The target, a type VI secretion protein from Sphingomonadaceae: MTARLFGKLPAHGDFVARGCSGEERAALDSWLTESMEQAQRHFGAAFAERFDIAQPWIGEGLGVSGIIAASQDAAGRRYPLILLGAQRDGLDDLAYAAIAERWDADRVVEALGPGASGPVTRWSPLDGREARDDAFPLDIVTAMLSDTVA

The starting design, a 65-residue minibinder: SREALIERAIELWDAAMREDPEEGRDFLSNLFWPRDSFPDMGEGQLRFAIRQLERLLRKIREAAQ

Here is the predicted structure of the unmutated complex.
């Protein structure tokens, strides 16, 4: 069972997907695209700065762990990275190593190790703010970007 | 304090750019973290950024061995 990956990585010039069915890829694409558009409308000129410093969120479901992280493609176009696998420990560090060190998608999937089936049912920020009990919360990007200077 | 976290992040940023400017620039540009981004981060964001910067420095220092 292969770990699942969808979104953008700096090593690739276009969207990447691994381990996702066509239906899952379409659902992730629709969710994240609409969530990005909502956040862009909400933050306007501030969107890019807030996206770039956004903290990742952790996804959880029965036997599945995930992460959503602010990312970009090789041309610098902003879009999240979604990783879904069996292991929670170190998932945020792995995602950010992949982005910062320009790993290709195959290397990321190999490093994720065992895959997991099943849906994420809850997304939580690292800083303990209110979670979302939803597989595809429409406001996920807006929520990620709402961490402001205290 | 948040101010202490900002100072720590900048210290690590500066160390990475000093010890391996090429690797530091690549890492930090891929994350869109210019030096002046840290004062705009909340405390949780800063703690996360510090962890990533510490990883970068360990990588740089290990490669230098």
């Amino acid at each position: 069972m292969t770990a699942r990956l969808f979104g953008k990585l700096p090593a690739h010039g276009d969207f990447v997907a691994r381990g996702c069915s066509g239906e899952e890829r379409a659902a992730l694409d629709s969710w994240l695209t609409e969530s990005m558009e909502q956040a862009q409308r909400h933050f306007g000129a501030a969107f890019a700065e807030r996206f770039d410093i956004a903290q990742p969120w952790i996804g959880e479901g029965l036997g599945v762990s995930g992460i959503i992280a602010a990312s970009q493609d090789a041309a610098g176009r902003r879009y999240p990275l979604i990783l879904l696998g069996a292991q929670r420990d170190g998932l945020d560090d792995l995602a950010y190593a992949a982005i910062a060190e320009r790993w290709d998608a195959d290397r990321v999937v190999e490093a994720l190790g065992p895959g997991a089936s099943g849906p994420v049912t809850r997304w939580s920020p690292l800083d303990g703010r209110e979670a979302r009990d939803d597989a595809f919360p429409l406001d996920i990007v807006t929520a990620m970007l709402s961490d402001t200077v205290a | 304090s948040r101010e202490a976290l900002i100072e720590r992040a900048i210290e690590l940023w500066d160390a990475a750019m000093r010890e391996d400017p090429e690797e530091g620039r690549d890492f930090l540009s891929n994350l869109f973290w210019p030096r002046d981004s840290f004062p705009d981060m909340g405390e949780g964001q800063l703690r996360f950024a510090i962890r990533q910067l510490e990883r970068l420095l360990r990588k740089i220092r290990e490669a230098a061995q």

The site centered on a helical stretch of the target, where Tyr96, Ala97, Ile99 and Ala100 offered a largely nonpolar surface between the acids Asp92, Asp93 and Glu101. A second helical stretch carried Glu49, Asp52 and Ile53. Gln72 lay on a strand, and loops supplied residues such as Pro10, Gln55, Pro56 and Arg102. All structures and binding effects described here were computed, and none was measured in an experiment.

The first design made the edit D40K in a binder loop. The start had no reliable placement on the target, so Asp40 had no contacts to assign. The edit ranked better and became the running best. Lys40 lay against the target's Glu49 and formed a salt bridge with it, so the gain probably came from putting a positive charge beside that acid.

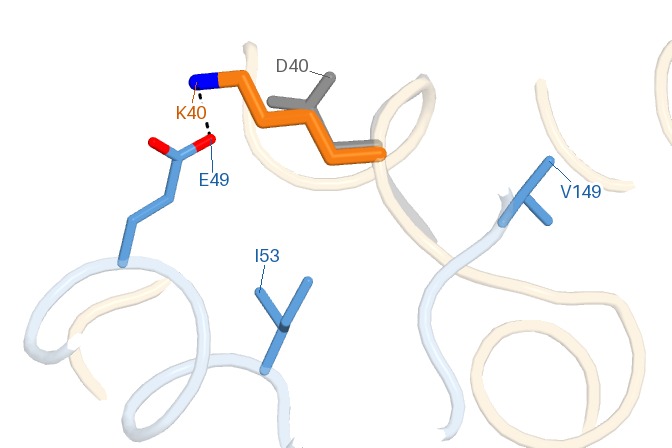
The D40K edit, with the old side chain in gray, the new one in orange, and target residues Glu49, Ile53 and Val149 in blue. Only one of the repeated predictions is pictured each time, with dashes for its possible hydrogen bonds; the description keeps to bonds found in a majority of the models.

In the binder's third helix, Q45R replaced a glutamine that hydrogen-bonded to the backbone of the target's Ile53 and rested against Gln55. It was predicted to destabilize the complex greatly and was dropped. The design had no dependable bound position. A longer, charged side chain may have been a poor fit for a spot suited to a neutral amide.

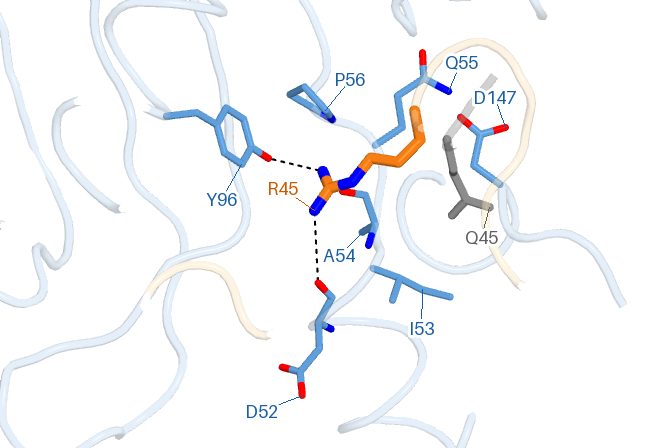
Q45R, shown with target residues including Ile53, Gln55 and Asp147.

F27A removed a ring from the second helix, where Phe27 touched the target's Ala100. The modelled interaction got much stronger, and the edit was carried forward. Ala27 still touched Ala100, while the binder's Phe48 gained contact with the target's Gln55 and its Asn30 lost contact with the target's Arg102. The small side chain probably let the binder settle more comfortably against the target helix.

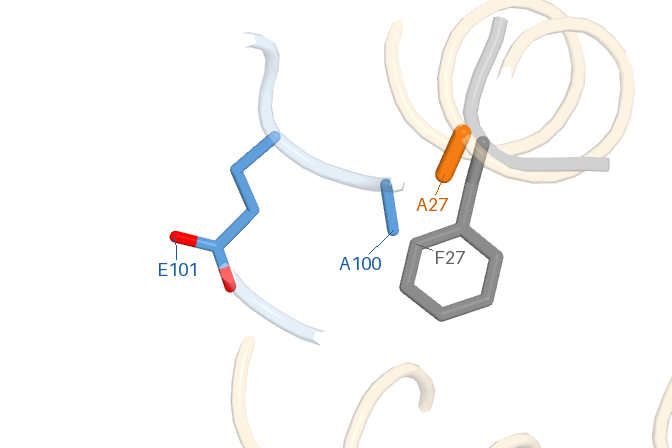
F27A beside the target's Ala100 and Glu101.

Next, F32D changed a loop phenylalanine that lay against the target's Asp52, Gln72, Gly76 and Arg78. This design ranked far worse than the running best and was set aside. It could not be placed with confidence, possibly because the new carboxylate was repelled by Asp52.

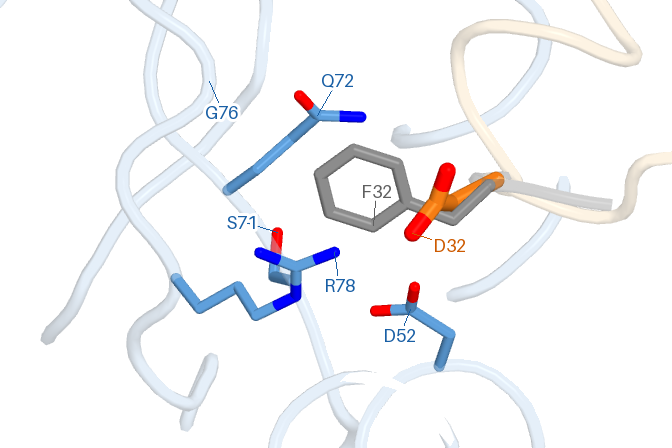
F32D laid onto the earlier design's pose, near the target's Asp52, Gln72, Gly76 and Arg78.

L31F enlarged a second-helix leucine that sat on the target's Tyr96, Ile99 and Ala100. The edit was computed to be strongly unfavorable, so leucine stayed. Phe31 touched the same residues, but the neighboring binder residue Asn30 moved from the target's Ala100 to Ile99 and Arg102, hydrogen-bonding to the Ile99 backbone. That shift suggested that the ring was too bulky to fit without displacing its helix.

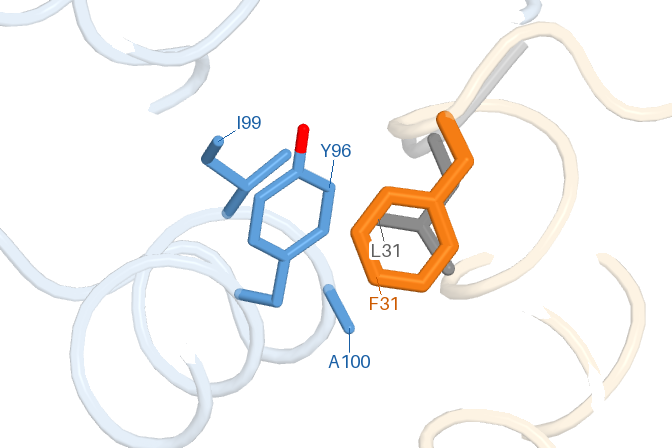
L31F with Tyr96, Ile99 and Ala100 of the target.

With K40N, an amide replaced the loop lysine that formed the salt bridge to the target's Glu49. The modelled interaction got weaker, and Lys40 was retained. Asn40 hydrogen-bonded to Glu49, but a short, neutral side chain probably could not make up for the lost charge pairing and packing.

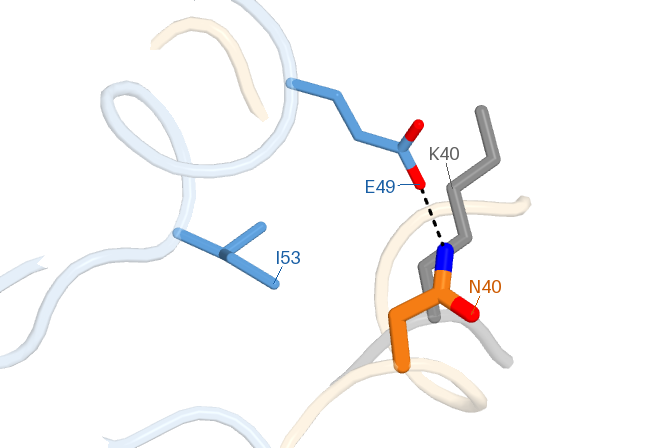
K40N near the target's Glu49 and Ile53.

E23F altered a second-helix glutamate that only grazed the target's Glu101. It was expected to help, and it joined D40K and F27A in the running best. Phe23 rested against Glu101, and the binder's Leu56 came into contact with the target's Ala100. The edit plausibly relieved repulsion between acids while giving the carbon chain of Glu101 a surface to lie on.

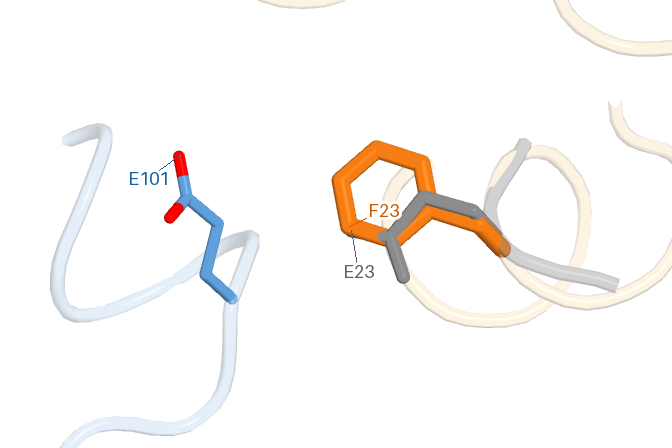
E23F and the target's Glu101.

Q45E put an acid in place of Gln45, which by then touched the target's Ile53, Gln55 and Asp147 and still hydrogen-bonded to the Ile53 backbone. The design ranked far worse and was not kept. No reliable pose emerged. Glutamate has nearly the shape of glutamine but cannot donate that hydrogen bond, and its charge would have been near Asp147. Together with Q45R, this pointed to a preference for a neutral side chain.

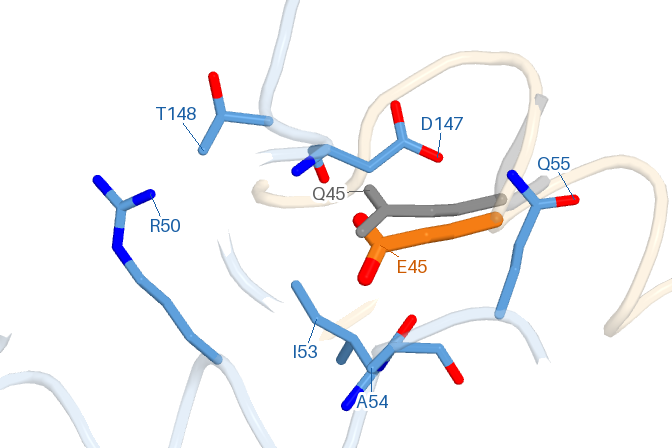
Q45E laid onto the earlier design's pose, with target residues including Ile53, Gln55 and Asp147.

The next design combined N30A and S37T. In the second helix, Asn30 touched the target's Pro10 and Ala100, hydrogen-bonded to the Ala100 backbone, and bonded through its own backbone to Gln72. In the loop, Ser37 just brushed the target's Ile53. The pair ranked about the same as the running best, and neither edit was adopted. Ala30 kept the Gln72 bond and touched Pro10, Ile99, Ala100 and Arg102, while Thr37 still hardly reached Ile53. New hydrogen bonds, from the binder's Asp26 and Ser29 to Arg102 and from its Gly44 to the target's Gln55, may have offset the lost amide.

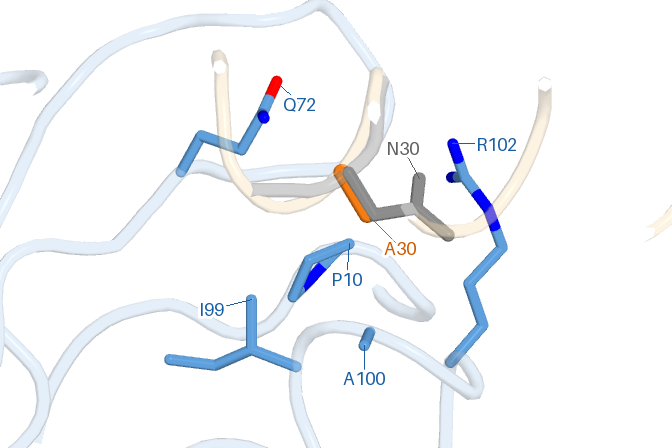
N30A among the target's Pro10, Gln72, Ile99, Ala100 and Arg102.

F32D was then paired with L56H. Phe32 lay against the target's Asp52, Gln72, Gly76 and Arg78, and Leu56, in the third helix, against Ala100. Together the edits were expected to hurt badly, and both were discarded. Neither new residue held a steady contact. Elsewhere the binder lost contacts made by Phe23, Ser29 and Asn30, its Trp33 reached the target's Ile53 and Tyr96, and its Arg55 formed a salt bridge with the target's Asp93. The binder appeared to have shifted. Since F32D alone had ranked far worse, the part played by L56H remained unclear.

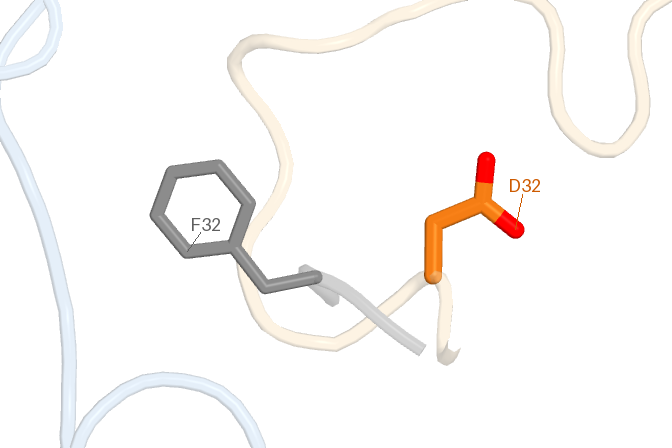
F32D, with the old binder laid onto the new pose and no target residue near enough to draw.

A27F restored the original ring where Ala27 touched the target's Ala100. It was computed to be highly unfavorable, and alanine remained. Phe27 reached both Ala100 and Glu101, but the binder's Phe23, Gln45 and Phe48 lost their packing with the target's Glu101, Ile53 and Gln55, respectively. Bulk here seemed to gain a local contact at the expense of fit across the interface.

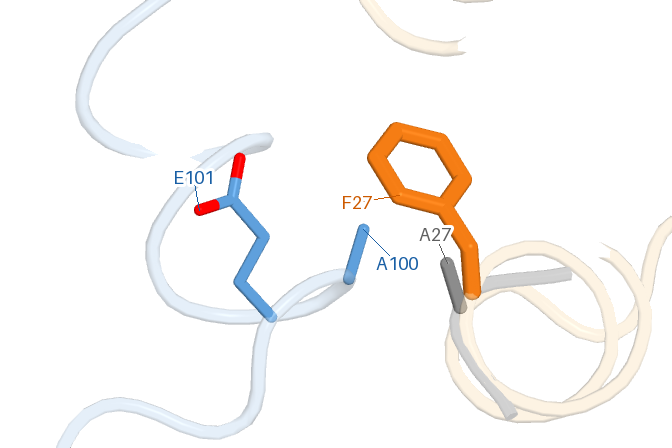
A27F next to the target's Ala100 and Glu101.

Two loop edits, F32G and S37I, came together. Phe32 still contacted the target's Asp52, Gln72, Gly76 and Arg78, whereas Ser37 made only glancing contact with Ile53. The pair was predicted to stabilize the complex, and both entered the running best. Gly32 only skimmed Asp52 and Gln72, while Ile37 packed against Ile53. That nonpolar contact, a more flexible loop, or both could have accounted for the gain. The ring was dispensable in this setting, which suggested that the trouble with F32D lay in the aspartate.

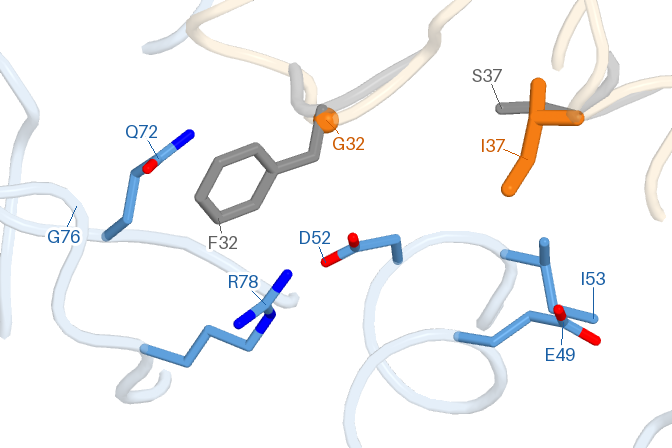
F32G and S37I, with target residues including Asp52, Ile53 and Gln72.

In the same loop, W33R replaced a tryptophan that hydrogen-bonded to the backbone of the target's Asp52. The modelled interaction got much weaker, so Trp33 stayed. The design had no trustworthy placement, despite adding a positive charge near an acid. The rigid indole may have supported the loop's shape as well as supplying the bond.

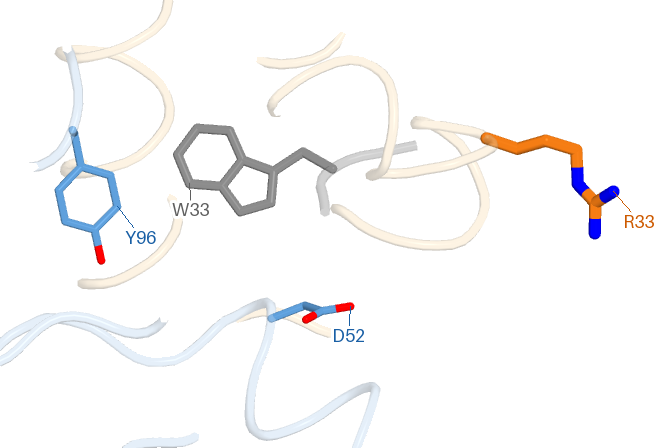
W33R laid onto the earlier design's pose, beside the target's Asp52 and Tyr96.

N30S shortened Asn30, which now touched the target's Pro10, Ile99 and Ala100 and retained its hydrogen bonds to Gln72 and Ala100. The ranking was essentially unchanged, and the running best stood. Ser30 kept Pro10, Ile99 and the backbone bond to Gln72, and exchanged the Ala100 contacts for a hydrogen bond to the target's Arg102. The trade was apparently about even.

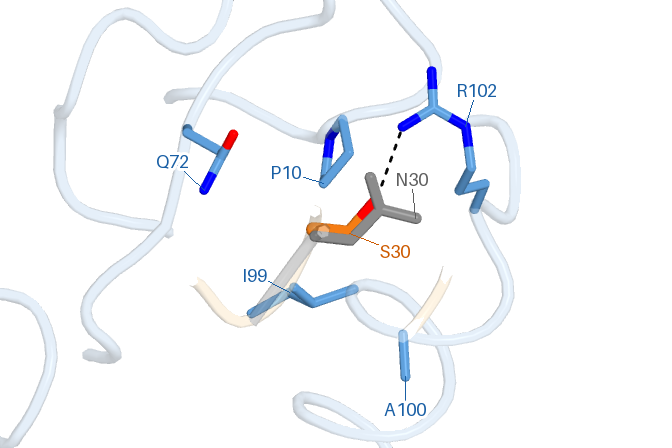
N30S with the target's Pro10, Gln72, Ile99, Ala100 and Arg102.

In the third helix, Q52D changed a glutamine that hydrogen-bonded to the target's Asp93 and leaned on Tyr96. It was predicted to destabilize the complex severely and was left behind. No bound arrangement could be assigned with confidence. Aspartate probably failed to replace the longer hydrogen-bond donor, and it would have faced the like charges of Asp92 and Asp93.

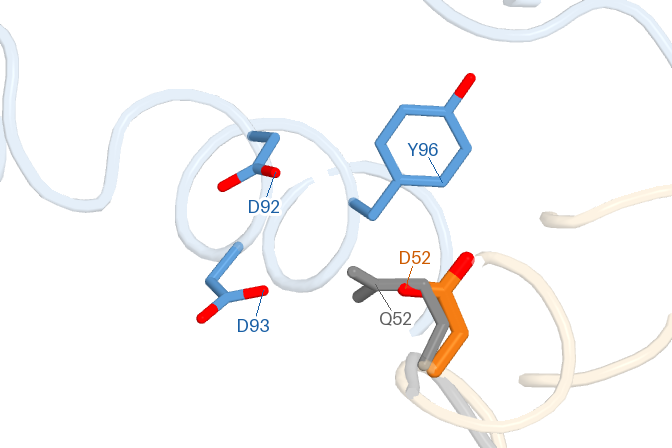
Q52D laid onto the earlier design's pose, near the target's Asp92, Asp93 and Tyr96.

D26V and L56R both involved the target's Ala100, which Asp26 brushed from the second helix and Leu56 packed against from the third. This design ranked far worse, and neither edit was kept. Val26 and Arg56 made no lasting target contact, and the binder's Phe23 and Lys59 lost their packing with the target's Glu101. Loss of the nonpolar leucine was a plausible cause, consistent with the design containing L56H, but position 56 was never edited alone.

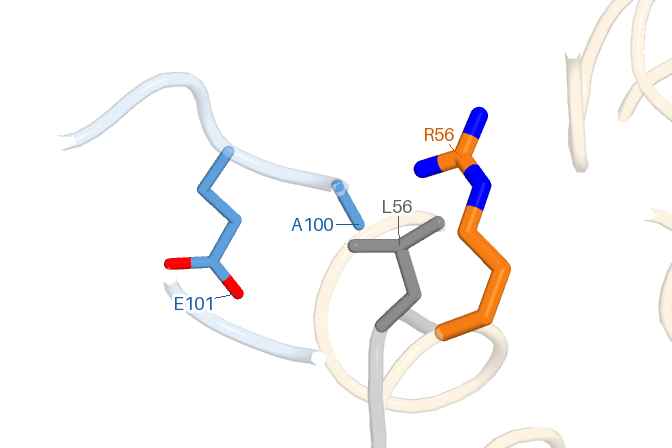
L56R with the target's Ala100 and Glu101.

F48Q replaced a third-helix ring that spanned the target's Gln55, Pro56, Asp92, Tyr96 and Leu126. The edit was computed to be roughly neutral and was not carried forward. Gln48 hydrogen-bonded to Asp92 and touched Tyr96. The binder's Arg51 lost its salt bridge to Asp92, but its Trp33 reached Tyr96 and its Gln45 hydrogen-bonded to the target's Ile53 backbone. These gains may have balanced the lost packing.

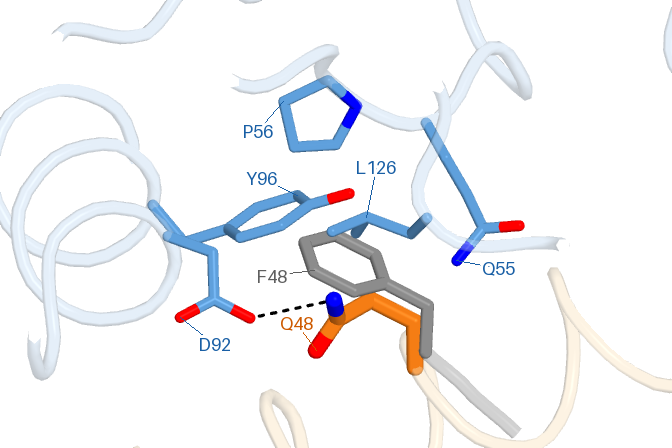
F48Q among the target's Gln55, Pro56, Asp92, Tyr96 and Leu126.

N30E placed an acid where Asn30 touched the target's Pro10, Ile99 and Ala100 and hydrogen-bonded to Gln72 and Ala100. It was expected to hurt, and asparagine was retained. Glu30 gained a salt bridge to the target's Arg102 and a side-chain hydrogen bond to Gln72. However, it lost the Ile99 contact and the Ala100 bond, and the binder's Ser29 lost its backbone bond to Gln72. Accommodating the longer, charged side chain probably cost more than the salt bridge returned.

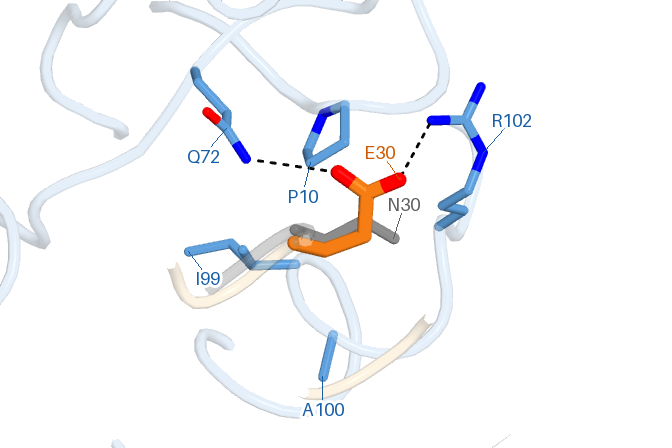
N30E beside the target's Pro10, Gln72, Ile99, Ala100 and Arg102.

The best design overall carried E23F, F27A, F32G, S37I and D40K. It ranked far better than the start and had a confidently predicted interface.

Its sequence: SREALIERAIELWDAAMREDPEFGRDALSNLGWPRDIFPKMGEGQLRFAIRQLERLLRKIREAAQ

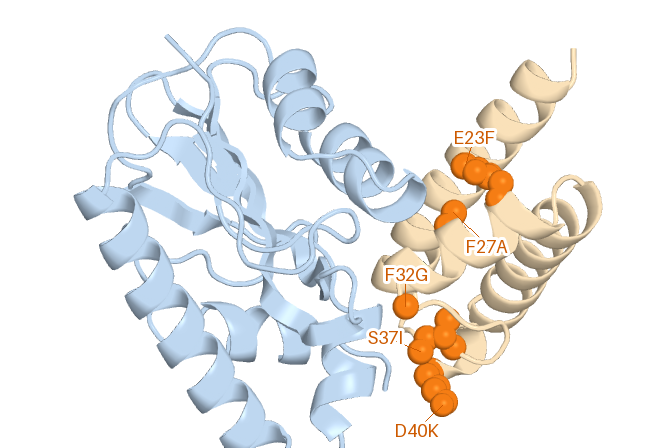
The whole final complex, with the target in pale blue, the binder in pale orange, and the side chains that differ from the start as orange spheres.

Against this target, the predictions favored a close nonpolar fit along the helix from Tyr96 to Glu101. On the binder, that meant a small alanine at 27, leucine at 31, phenylalanine at 23 and probably leucine at 56. They also favored positive or hydrogen-bond-donating partners for the target's acids: Lys40 for Glu49 and Gln52 for Asp93. The binder's Arg51 paired with Asp92 and Asp93, and its Arg55 and Lys59 with Glu101, although no edit tested them. Around the target's Asp52, Ile53 and Gln55, the preferred binder residues were Trp33, a neutral Gln45, and Gly32 together with a nonpolar Ile37.

There was latitude at binder position 30, where asparagine, serine and alanine (the last alongside S37T) ranked alike, and at 48, which accepted phenylalanine or glutamine. The predictions argued against phenylalanine at 27 or 31, acids at 23, 30, 32, 40, 45 or 52, and arginine at 33 or 45. They generally disfavored an added local contact when it disturbed the fit elsewhere.